A binder for this site on the DUF3088 domain-containing protein has to satisfy opposite charges within one patch. Glutamates and arginines share a surface made largely of loops, alongside aromatic rings, prolines and backbone groups available for hydrogen bonding. All structures and binding effects described here are computed estimates that await experimental confirmation.

Target sequence: MSRDILYLLKHDFREGPGAAFYCPECTQITGVLALYPQLRHALDVRYVDFPRPRAEIIALIGEANQSCPVLILGDAKRGRVKGVKVETFGDRRFVAGAEEIGKCFSQVHGVGRPH

Starting nanobody: QVQLQESGGGLVQAGGSLRLSCAASGSTRRIYIMGWYRQAPGKEREFVAGIRRHGIANYADSVKGRFTISRDNAKNTVYLQMNSLKPEDTAVYYCAVALRYDLGDSDYNTEYFNYWGQGTQVTVSS

The predicted pose of the binder on its target:
Amino acid sequence: MSRDILYLLKHDFREGPGAAFYCPECTQITGVLALYPQLRHALDVRYVDFPRPRAEIIALIGEANQSCPVLILGDAKRGRVKGVKVETFGDRRFVAGAEEIGKCFSQVHGVGRPH
Amino acid sequence: QVQLQESGGGLVQAGGSLRLSCAASGSTRRIYIMGWYRQAPGKEREFVAGIRRHGIANYADSVKGRFTISRDNAKNTVYLQMNSLKPEDTAVYYCAVALRYDLGDSDYNTEYFNYWGQGTQVTVSS
Repeated sequence: MSRDILYLLKHDFREGPGAAFYCPECTQITGVLALYPQLRHALDVRYVDFPRPRAEIIALIGEANQSCPVLILGDAKRGRVKGVKVETFGDRRFVAGAEEIGKCFSQVHGVGRPH
Repeated sequence: QVQLQESGGGLVQAGGSLRLSCAASGSTRRIYIMGWYRQAPGKEREFVAGIRRHGIANYADSVKGRFTISRDNAKNTVYLQMNSLKPEDTAVYYCAVALRYDLGDSDYNTEYFNYWGQGTQVTVSS
């Protein structure tokens, strides 16, 4: 079975002149991975640069779904994830945003639930 | 649950100015983007301006240089200063908020904004 793919933005990206930024939603998920190292090992974690287009993500789930963080579910036979908004592109299923991804991690990997 | 309350609309002569306000209440800590959309009669709702928590703003081409968006994070309030108003700016203006951080310009469509105000009418007479 292929692992779920988690896309995160690389930190210290620039938008205009001045200070570097990080994505707060991505760091929320990074924090969860730090708390649960076994979860980190269960995922294919990939990092993309801030500017669009994000070709790797587009190739998998289409141009409309480039926002990070995003979790692309690797097993088409996995059952329903209760209470989680699962979106589709072709045969692929994905979960967008830190809140929904956190819920998905709890159900699929048995880690703590987001409060 | 986020509730949005717009104010500041009204009737103004062409060339005039108005300032819209929108206060957010409820579960506001996950609001990353606050913005304004407008809808003229017979037209689709269109993006006007959006502002991120750290102050970076984006504008529709039709309003650049005339409109300025700002926000007060302590009050969870977004403002739209509208200068040099034209009759084509006549519309209902809607406040909207997004709970997603990483939205690009192509993602500024209505389905990515989670909560909406009731709208406030802006009418610009010639």

Residues are numbered sequentially along each chain, without an antibody numbering scheme. At the start, the binder's CDR1 meets target helix residues Pro24, Glu25 and Glu99, while CDR2 lies against target Glu15 and Phe21. CDR3 spans from target Glu25 to the loops bearing target Arg52, Arg54 and Ser67. Each mutant is made from the best design so far, the incumbent, and compared with it.

The first mutant changes binder Tyr101 to Ala. This CDR3 tyrosine rests against target Cys23, Pro24 and Glu25, with a backbone hydrogen bond to the glutamate. The mutant is predicted to underperform the incumbent. No reliable bound arrangement emerges, plausibly because a methyl group cannot cover the surface that the ring did.

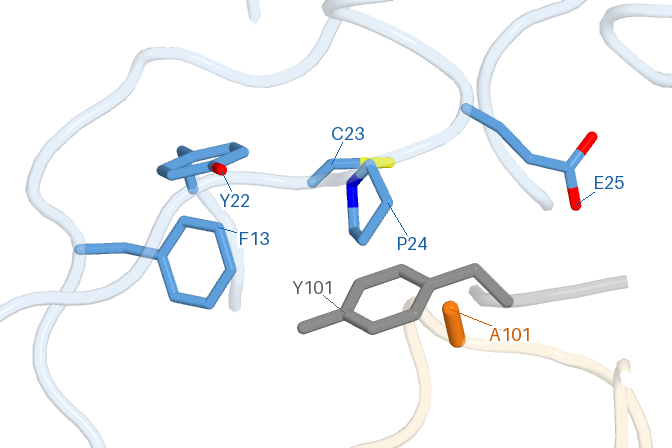
Binder Tyr101 to Ala, with the old side chain in gray, the new one in orange, and target residues including Cys23, Pro24 and Glu25 in blue. Here and below, any dashes link polar atoms that lie close in one sampled model; the text counts only contacts that most of the models share.

Changing binder Tyr101 to Trp offers a larger ring to that same stretch of the target. For this replacement, predicted binding is lower. The indole keeps the backbone hydrogen bond and reaches target Phe13 and Phe50, but stops packing against Glu25, and binder Asp102 loses touch with target Leu9. The added bulk may disturb how the neighboring loop residues sit.

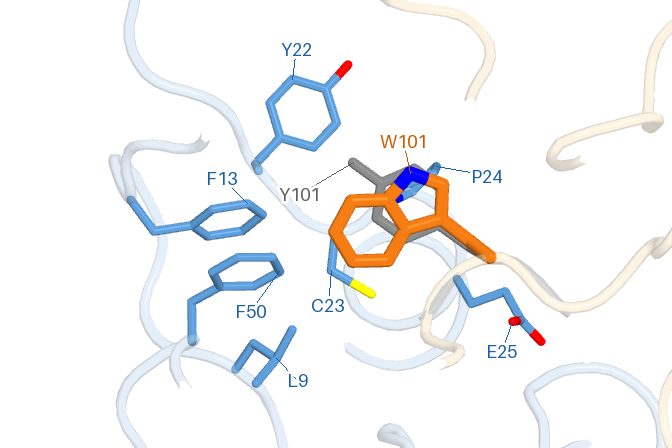
Binder Tyr101 to Trp among target Leu9, Phe13, Pro24, Glu25 and Phe50.

Further along CDR3, binder Leu103 to Asp alters a residue that only grazes target Arg52 and Ser67. Incorporating it is expected to reduce affinity sharply. The mutant cannot be placed on the target with confidence. Such light contacts do not explain so large a loss, though the leucine might help shape the loop.

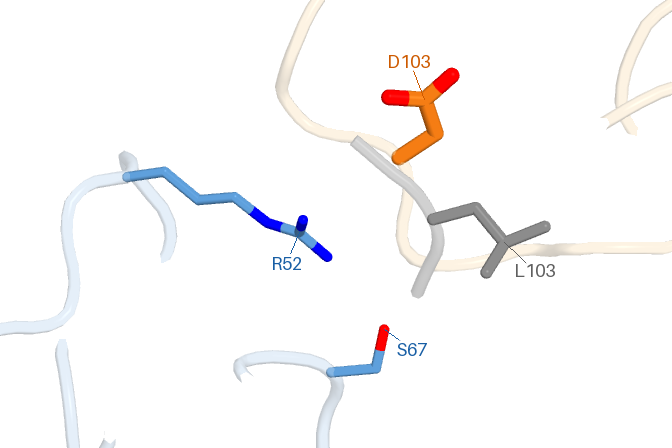
Binder Leu103 to Asp beside target Arg52 and Ser67.

Binder Tyr112 to Lys replaces a CDR3 residue that hydrogen bonds to the backbone of target Ala64. This mutant is predicted to outperform the starting design and becomes the incumbent. The lysine gives up the hydrogen bond and merely brushes target Ala64 and Asn65. That bond appears dispensable, but the contacts leave the gain unexplained.

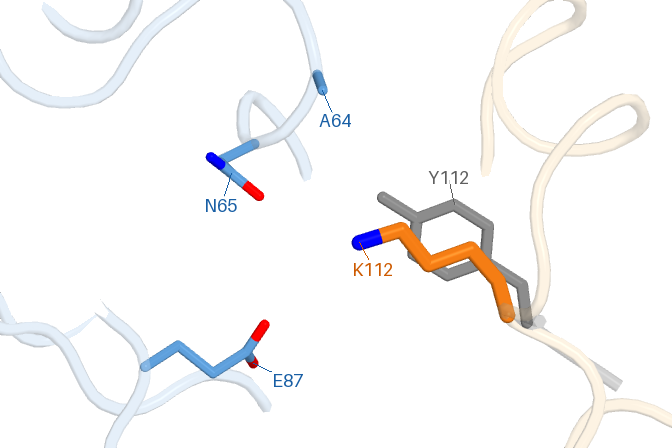
Binder Tyr112 to Lys with target Ala64, Asn65 and Glu87.

The next mutant pairs binder Arg100 to Lys with Leu103 to Phe. The CDR3 arginine forms a salt bridge with target Glu25, hydrogen bonds to the Cys68 backbone and lies against Ala96 and Gly97, while the leucine skims target Arg52 and Ser67. For this pair, computed binding is much lower, with no dependable model of the complex. Lysine keeps the charge but lacks arginine's flat, hydrogen-bonding guanidinium group, which may matter, although the phenylalanine could equally be responsible.

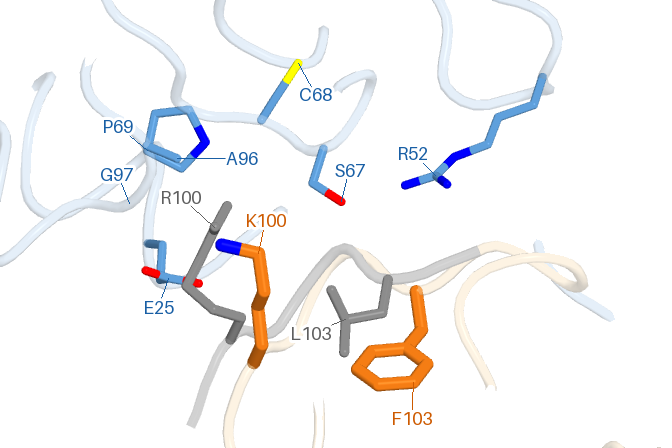
Binder Arg100 to Lys and Leu103 to Phe with target Glu25, Arg52, Ser67, Cys68 and Ala96.

Binder Arg100 to Ile and Asp102 to Val exchange the same arginine and a nearby aspartate for branched hydrocarbons. The aspartate forms salt bridges with target Arg52 and Arg54, touches Leu9 and Ser67, and makes hydrogen bonds involving backbone atoms with Arg52, Ser67 and Cys68. Incorporating both is predicted to reduce affinity greatly. No convincing bound structure results, probably because nonpolar side chains cannot pair with the target's charges, though the separate costs are unknown.

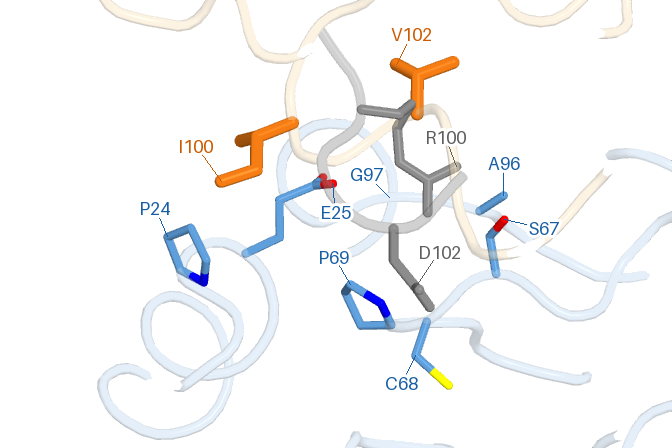
Binder Arg100 to Ile and Asp102 to Val, laid onto the earlier design's pose, near target Glu25, Ser67, Cys68 and Ala96.

Binder Leu99 to Glu and Leu103 to Arg put charges at CDR3 positions in faint contact with the target, the former with Glu25 and the latter with Arg52 and Ser67. The mutant is predicted to underperform the incumbent by a wide margin. Both new side chains stay just as peripheral, but binder Asp107 loses its salt bridge to target Arg52 and its hydrogen bond to Ser67. This suggests an indirect disturbance of CDR3 by either or both replacements.

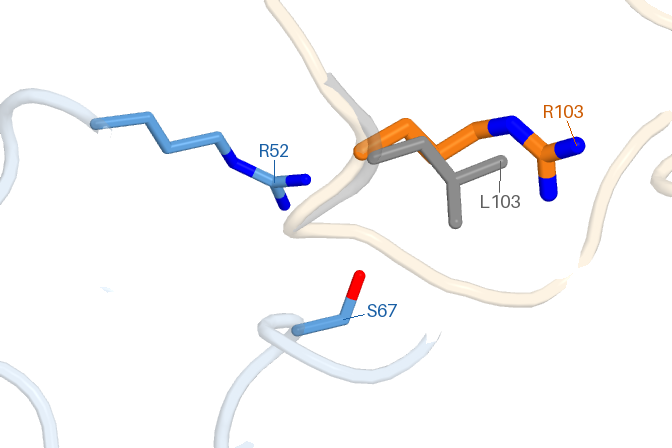
Binder Leu103 to Arg beside target Arg52 and Ser67.

Binder Tyr101 to Trp is now tried in the Lys112 background, where the tyrosine touches target Phe13 as well as Cys23, Pro24 and Glu25. For this mutant, modelled binding is lower. As before, the ring gains target Phe50 and gives up packing against Glu25, while binder Asp102 parts from target Leu9. The repeat suggests that fit matters more here than ring area.

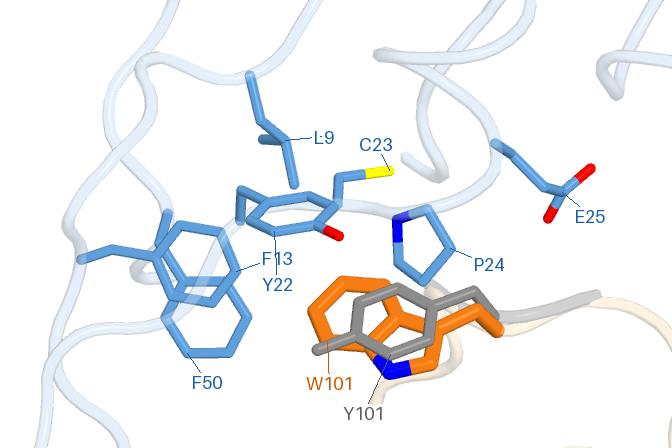
Binder Tyr101 to Trp with target Leu9, Phe13, Cys23, Glu25 and Phe50.

Binder Tyr101 to Phe and Leu103 to Tyr remove the hydroxyl from the ring lying on target Pro24 and replace the leucine at the edge of target Arg52 and Ser67. Incorporating them is expected to reduce affinity steeply. The binder's placement becomes uncertain. Since position 103 has already proved sensitive alone, this does not establish that the hydroxyl is needed.

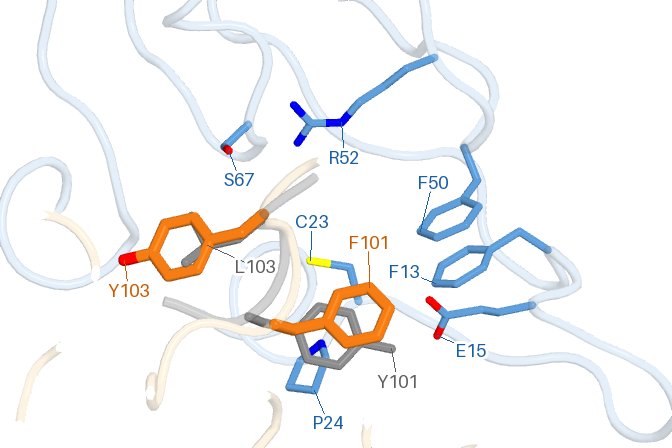
Binder Tyr101 to Phe and Leu103 to Tyr with target Phe13, Pro24, Arg52 and Ser67.

Binder Asp102 to Gln changes only the residue that pairs with target Arg52 and Arg54 and bonds to the Cys68 backbone. In the prediction, the mutant falls far short of the incumbent, and it has no trustworthy binding geometry. Glutamine can still hydrogen bond, but it is neutral and longer, so the site seems to need aspartate's charge, its short reach, or both.

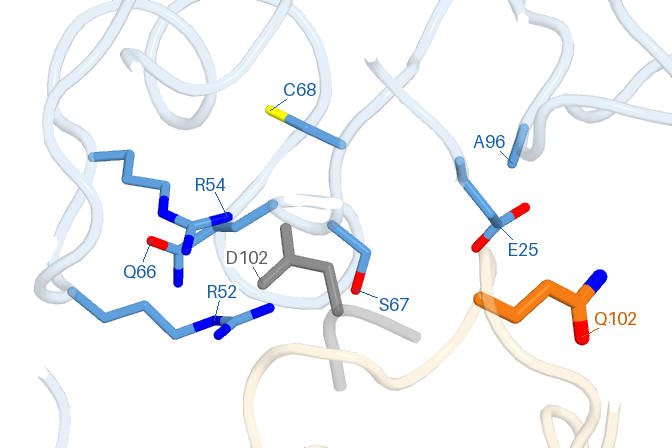
Binder Asp102 to Gln, laid onto the earlier design's pose, near target Arg52, Arg54, Ser67 and Cys68.

Binder Ile56 to Arg comes together with Leu99 to Asp. The CDR2 isoleucine leans on target Glu15, and the leucine just reaches target Glu25. For this pair, predicted binding is higher, and both replacements join Lys112 in the incumbent. Binder Arg56 keeps the packing and adds a salt bridge to target Glu15, while binder Arg52 loses its own bridge to that glutamate. Binder Asp99 sits near the like charge of target Glu99, and binder Asp107 loses its hydrogen bond to target Ser67. The new salt bridge is the likelier source of the gain, but this mutant cannot assign the credit.

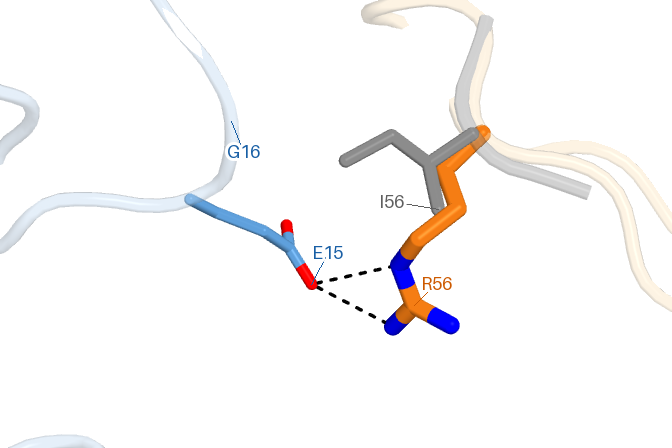
Binder Ile56 to Arg beside target Glu15 and Gly16.

Binder Asp102 to Gly removes the side chain that engages target Arg52, Arg54 and the Cys68 backbone. Incorporating it is predicted to reduce affinity severely. The complex can no longer be modelled reliably. Glycine may loosen the loop, but the missing carboxylate is the simplest explanation shared with the glutamine and valine mutants.

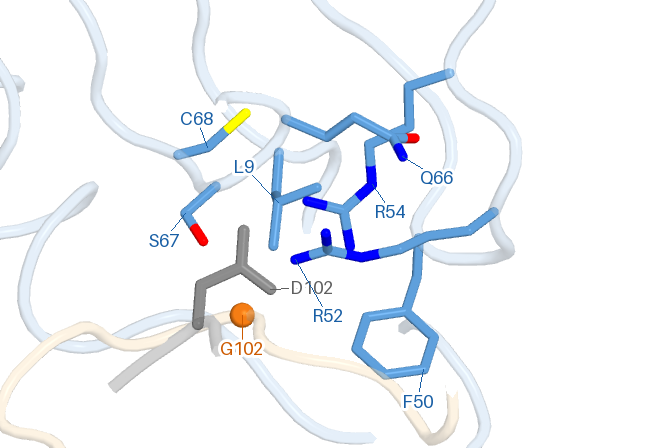
Binder Asp102 to Gly with target Arg52, Arg54, Ser67 and Cys68.

Binder Arg100 to Leu replaces the side chain that bridges to target Glu25 and lies along Ala96 and Gly97. The mutant is computed to underperform the incumbent heavily. Leucine retains only the Ala96 contact, and binder Tyr101 loses both its backbone hydrogen bond to target Glu25 and its contact with Phe13. Binder Tyr32 trades target Pro24 for a hydrogen bond to Glu25, and binder Lys112 bonds to target Asn65, without making up the loss. The arginine probably positions its neighbor as well as supplying charge.

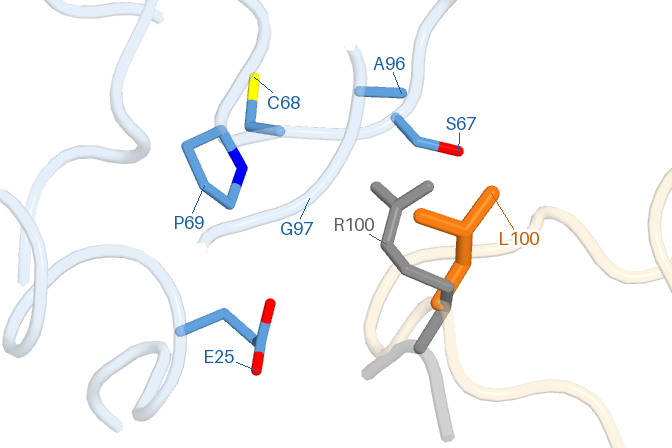
Binder Arg100 to Leu with target Glu25, Ala96 and Gly97.

Binder Tyr32 to His and Tyr101 to Ile alter rings that both rest on target Pro24, the latter also covering Phe13, Cys23 and Glu25. For this pair, expected binding is lower. The CDR1 histidine makes no lasting contact, and the isoleucine keeps target Pro24 and Glu25, including the backbone bond, but loses Phe13 and Cys23. Binder Arg100 gains a bond to the target Cys68 backbone, while binder Arg56 stops packing against target Glu15. Reduced coverage around the proline is a plausible cause, to which either replacement may contribute.

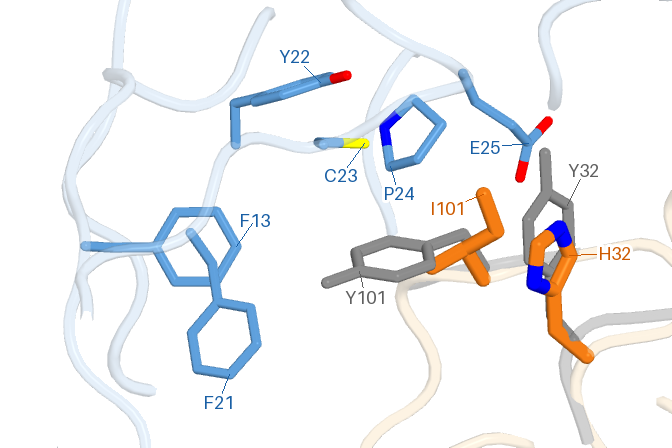
Binder Tyr32 to His and Tyr101 to Ile with target Phe13, Cys23, Pro24 and Glu25.

In CDR2, binder His54 to Lys and Arg56 to Asn relocate a positive charge. The histidine lies against target Phe21 and hydrogen bonds to Glu15, the arginine's salt-bridge partner. Incorporating both is predicted to reduce affinity. Lysine takes over the bridge but loses target Phe21, asparagine scarcely reaches Glu15, and binder Tyr101 loses packing against target Phe13 and Glu25. A salt bridge alone apparently cannot substitute for the packing around it.

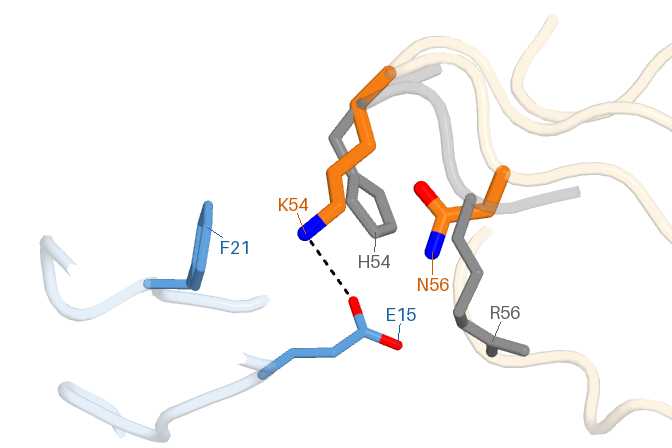
Binder His54 to Lys and Arg56 to Asn beside target Glu15 and Phe21.

Binder Arg100 to Asn puts a short polar amide in place of the residue contacting target Glu25, Ala96 and Gly97. The mutant is predicted to trail far behind the incumbent. Asparagine only grazes target Ser67. As with leucine, binder Tyr32 picks up target Glu25 while binder Tyr101 loses its backbone bond there, suggesting that polarity is no substitute for arginine's reach and charge.

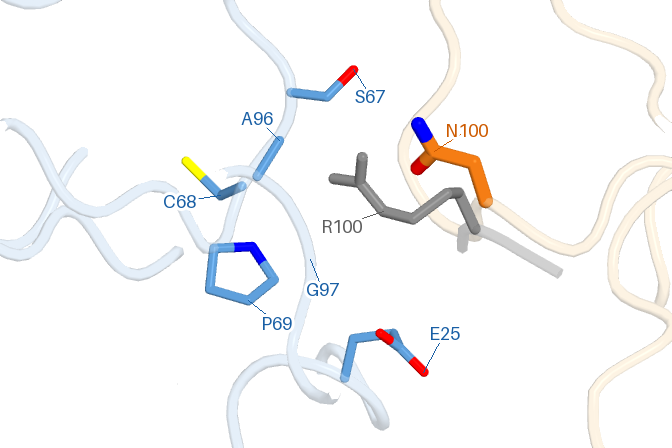
Binder Arg100 to Asn with target Glu25, Ser67, Ala96 and Gly97.

Binder Arg56 to Glu reverses the charge of the residue that rests on and pairs with target Glu15. For this replacement, predicted binding is lower. The packing survives, but carboxylate now faces carboxylate. Repulsion in place of attraction is the likely cause, consistent with the other mutants at this position.

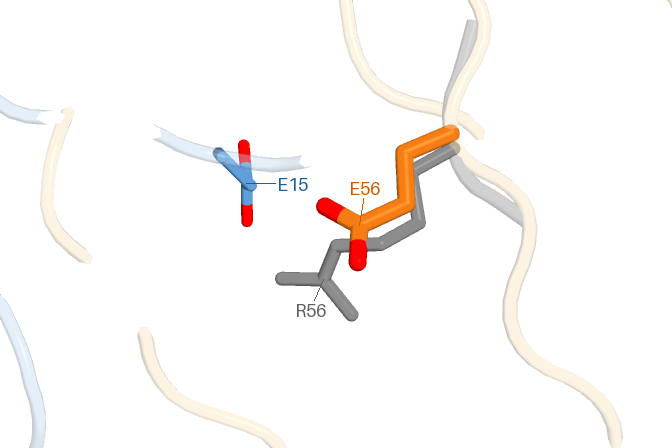
Binder Arg56 to Glu beside target Glu15.

The best design overall carries binder Ile56 to Arg, Leu99 to Asp and Tyr112 to Lys. It is predicted to bind far better than the starting nanobody, although its interface is modelled with only moderate confidence.

Final sequence: QVQLQESGGGLVQAGGSLRLSCAASGSTRRIYIMGWYRQAPGKEREFVAGIRRHGRANYADSVKGRFTISRDNAKNTVYLQMNSLKPEDTAVYYCAVADRYDLGDSDYNTEKFNYWGQGTQVTVSS

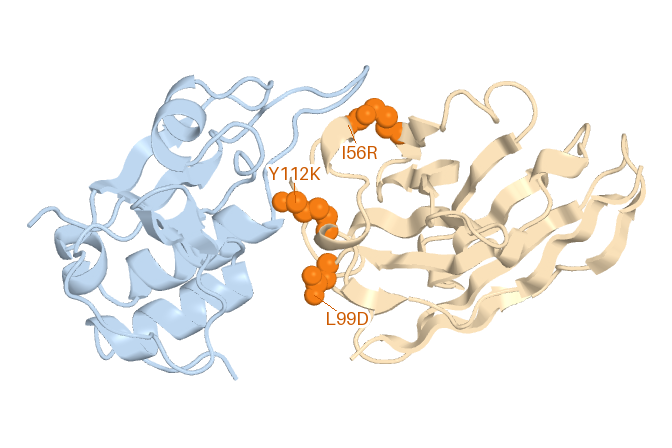
The whole final complex, with the target in pale blue, the binder in pale orange and the side chains that differ from the start as orange spheres.

The predictions favor an interface built on binder Arg100, Tyr101 and Asp102. Position 100 wants a long, positive side chain that reaches target Glu25, and position 102 a short carboxylate for target Arg52, Arg54 and the Cys68 backbone. Between them, tyrosine suits the surface around target Pro24 better than either alanine or tryptophan. In CDR2, the favored arrangement is arginine at 56 facing target Glu15, with His54 retained against target Phe21.

At the margins, the predictions prefer lysine to tyrosine at binder position 112, for unclear reasons, while binder Asp99 has no demonstrated benefit of its own. Binder Leu103 is best kept despite its slight contacts, since every mutant changing it is predicted to fare far worse, though only aspartate is tried alone. Above all, the predictions argue against removing the charge at binder position 100 or 102, resizing the ring at 101, or presenting an acid to target Glu15.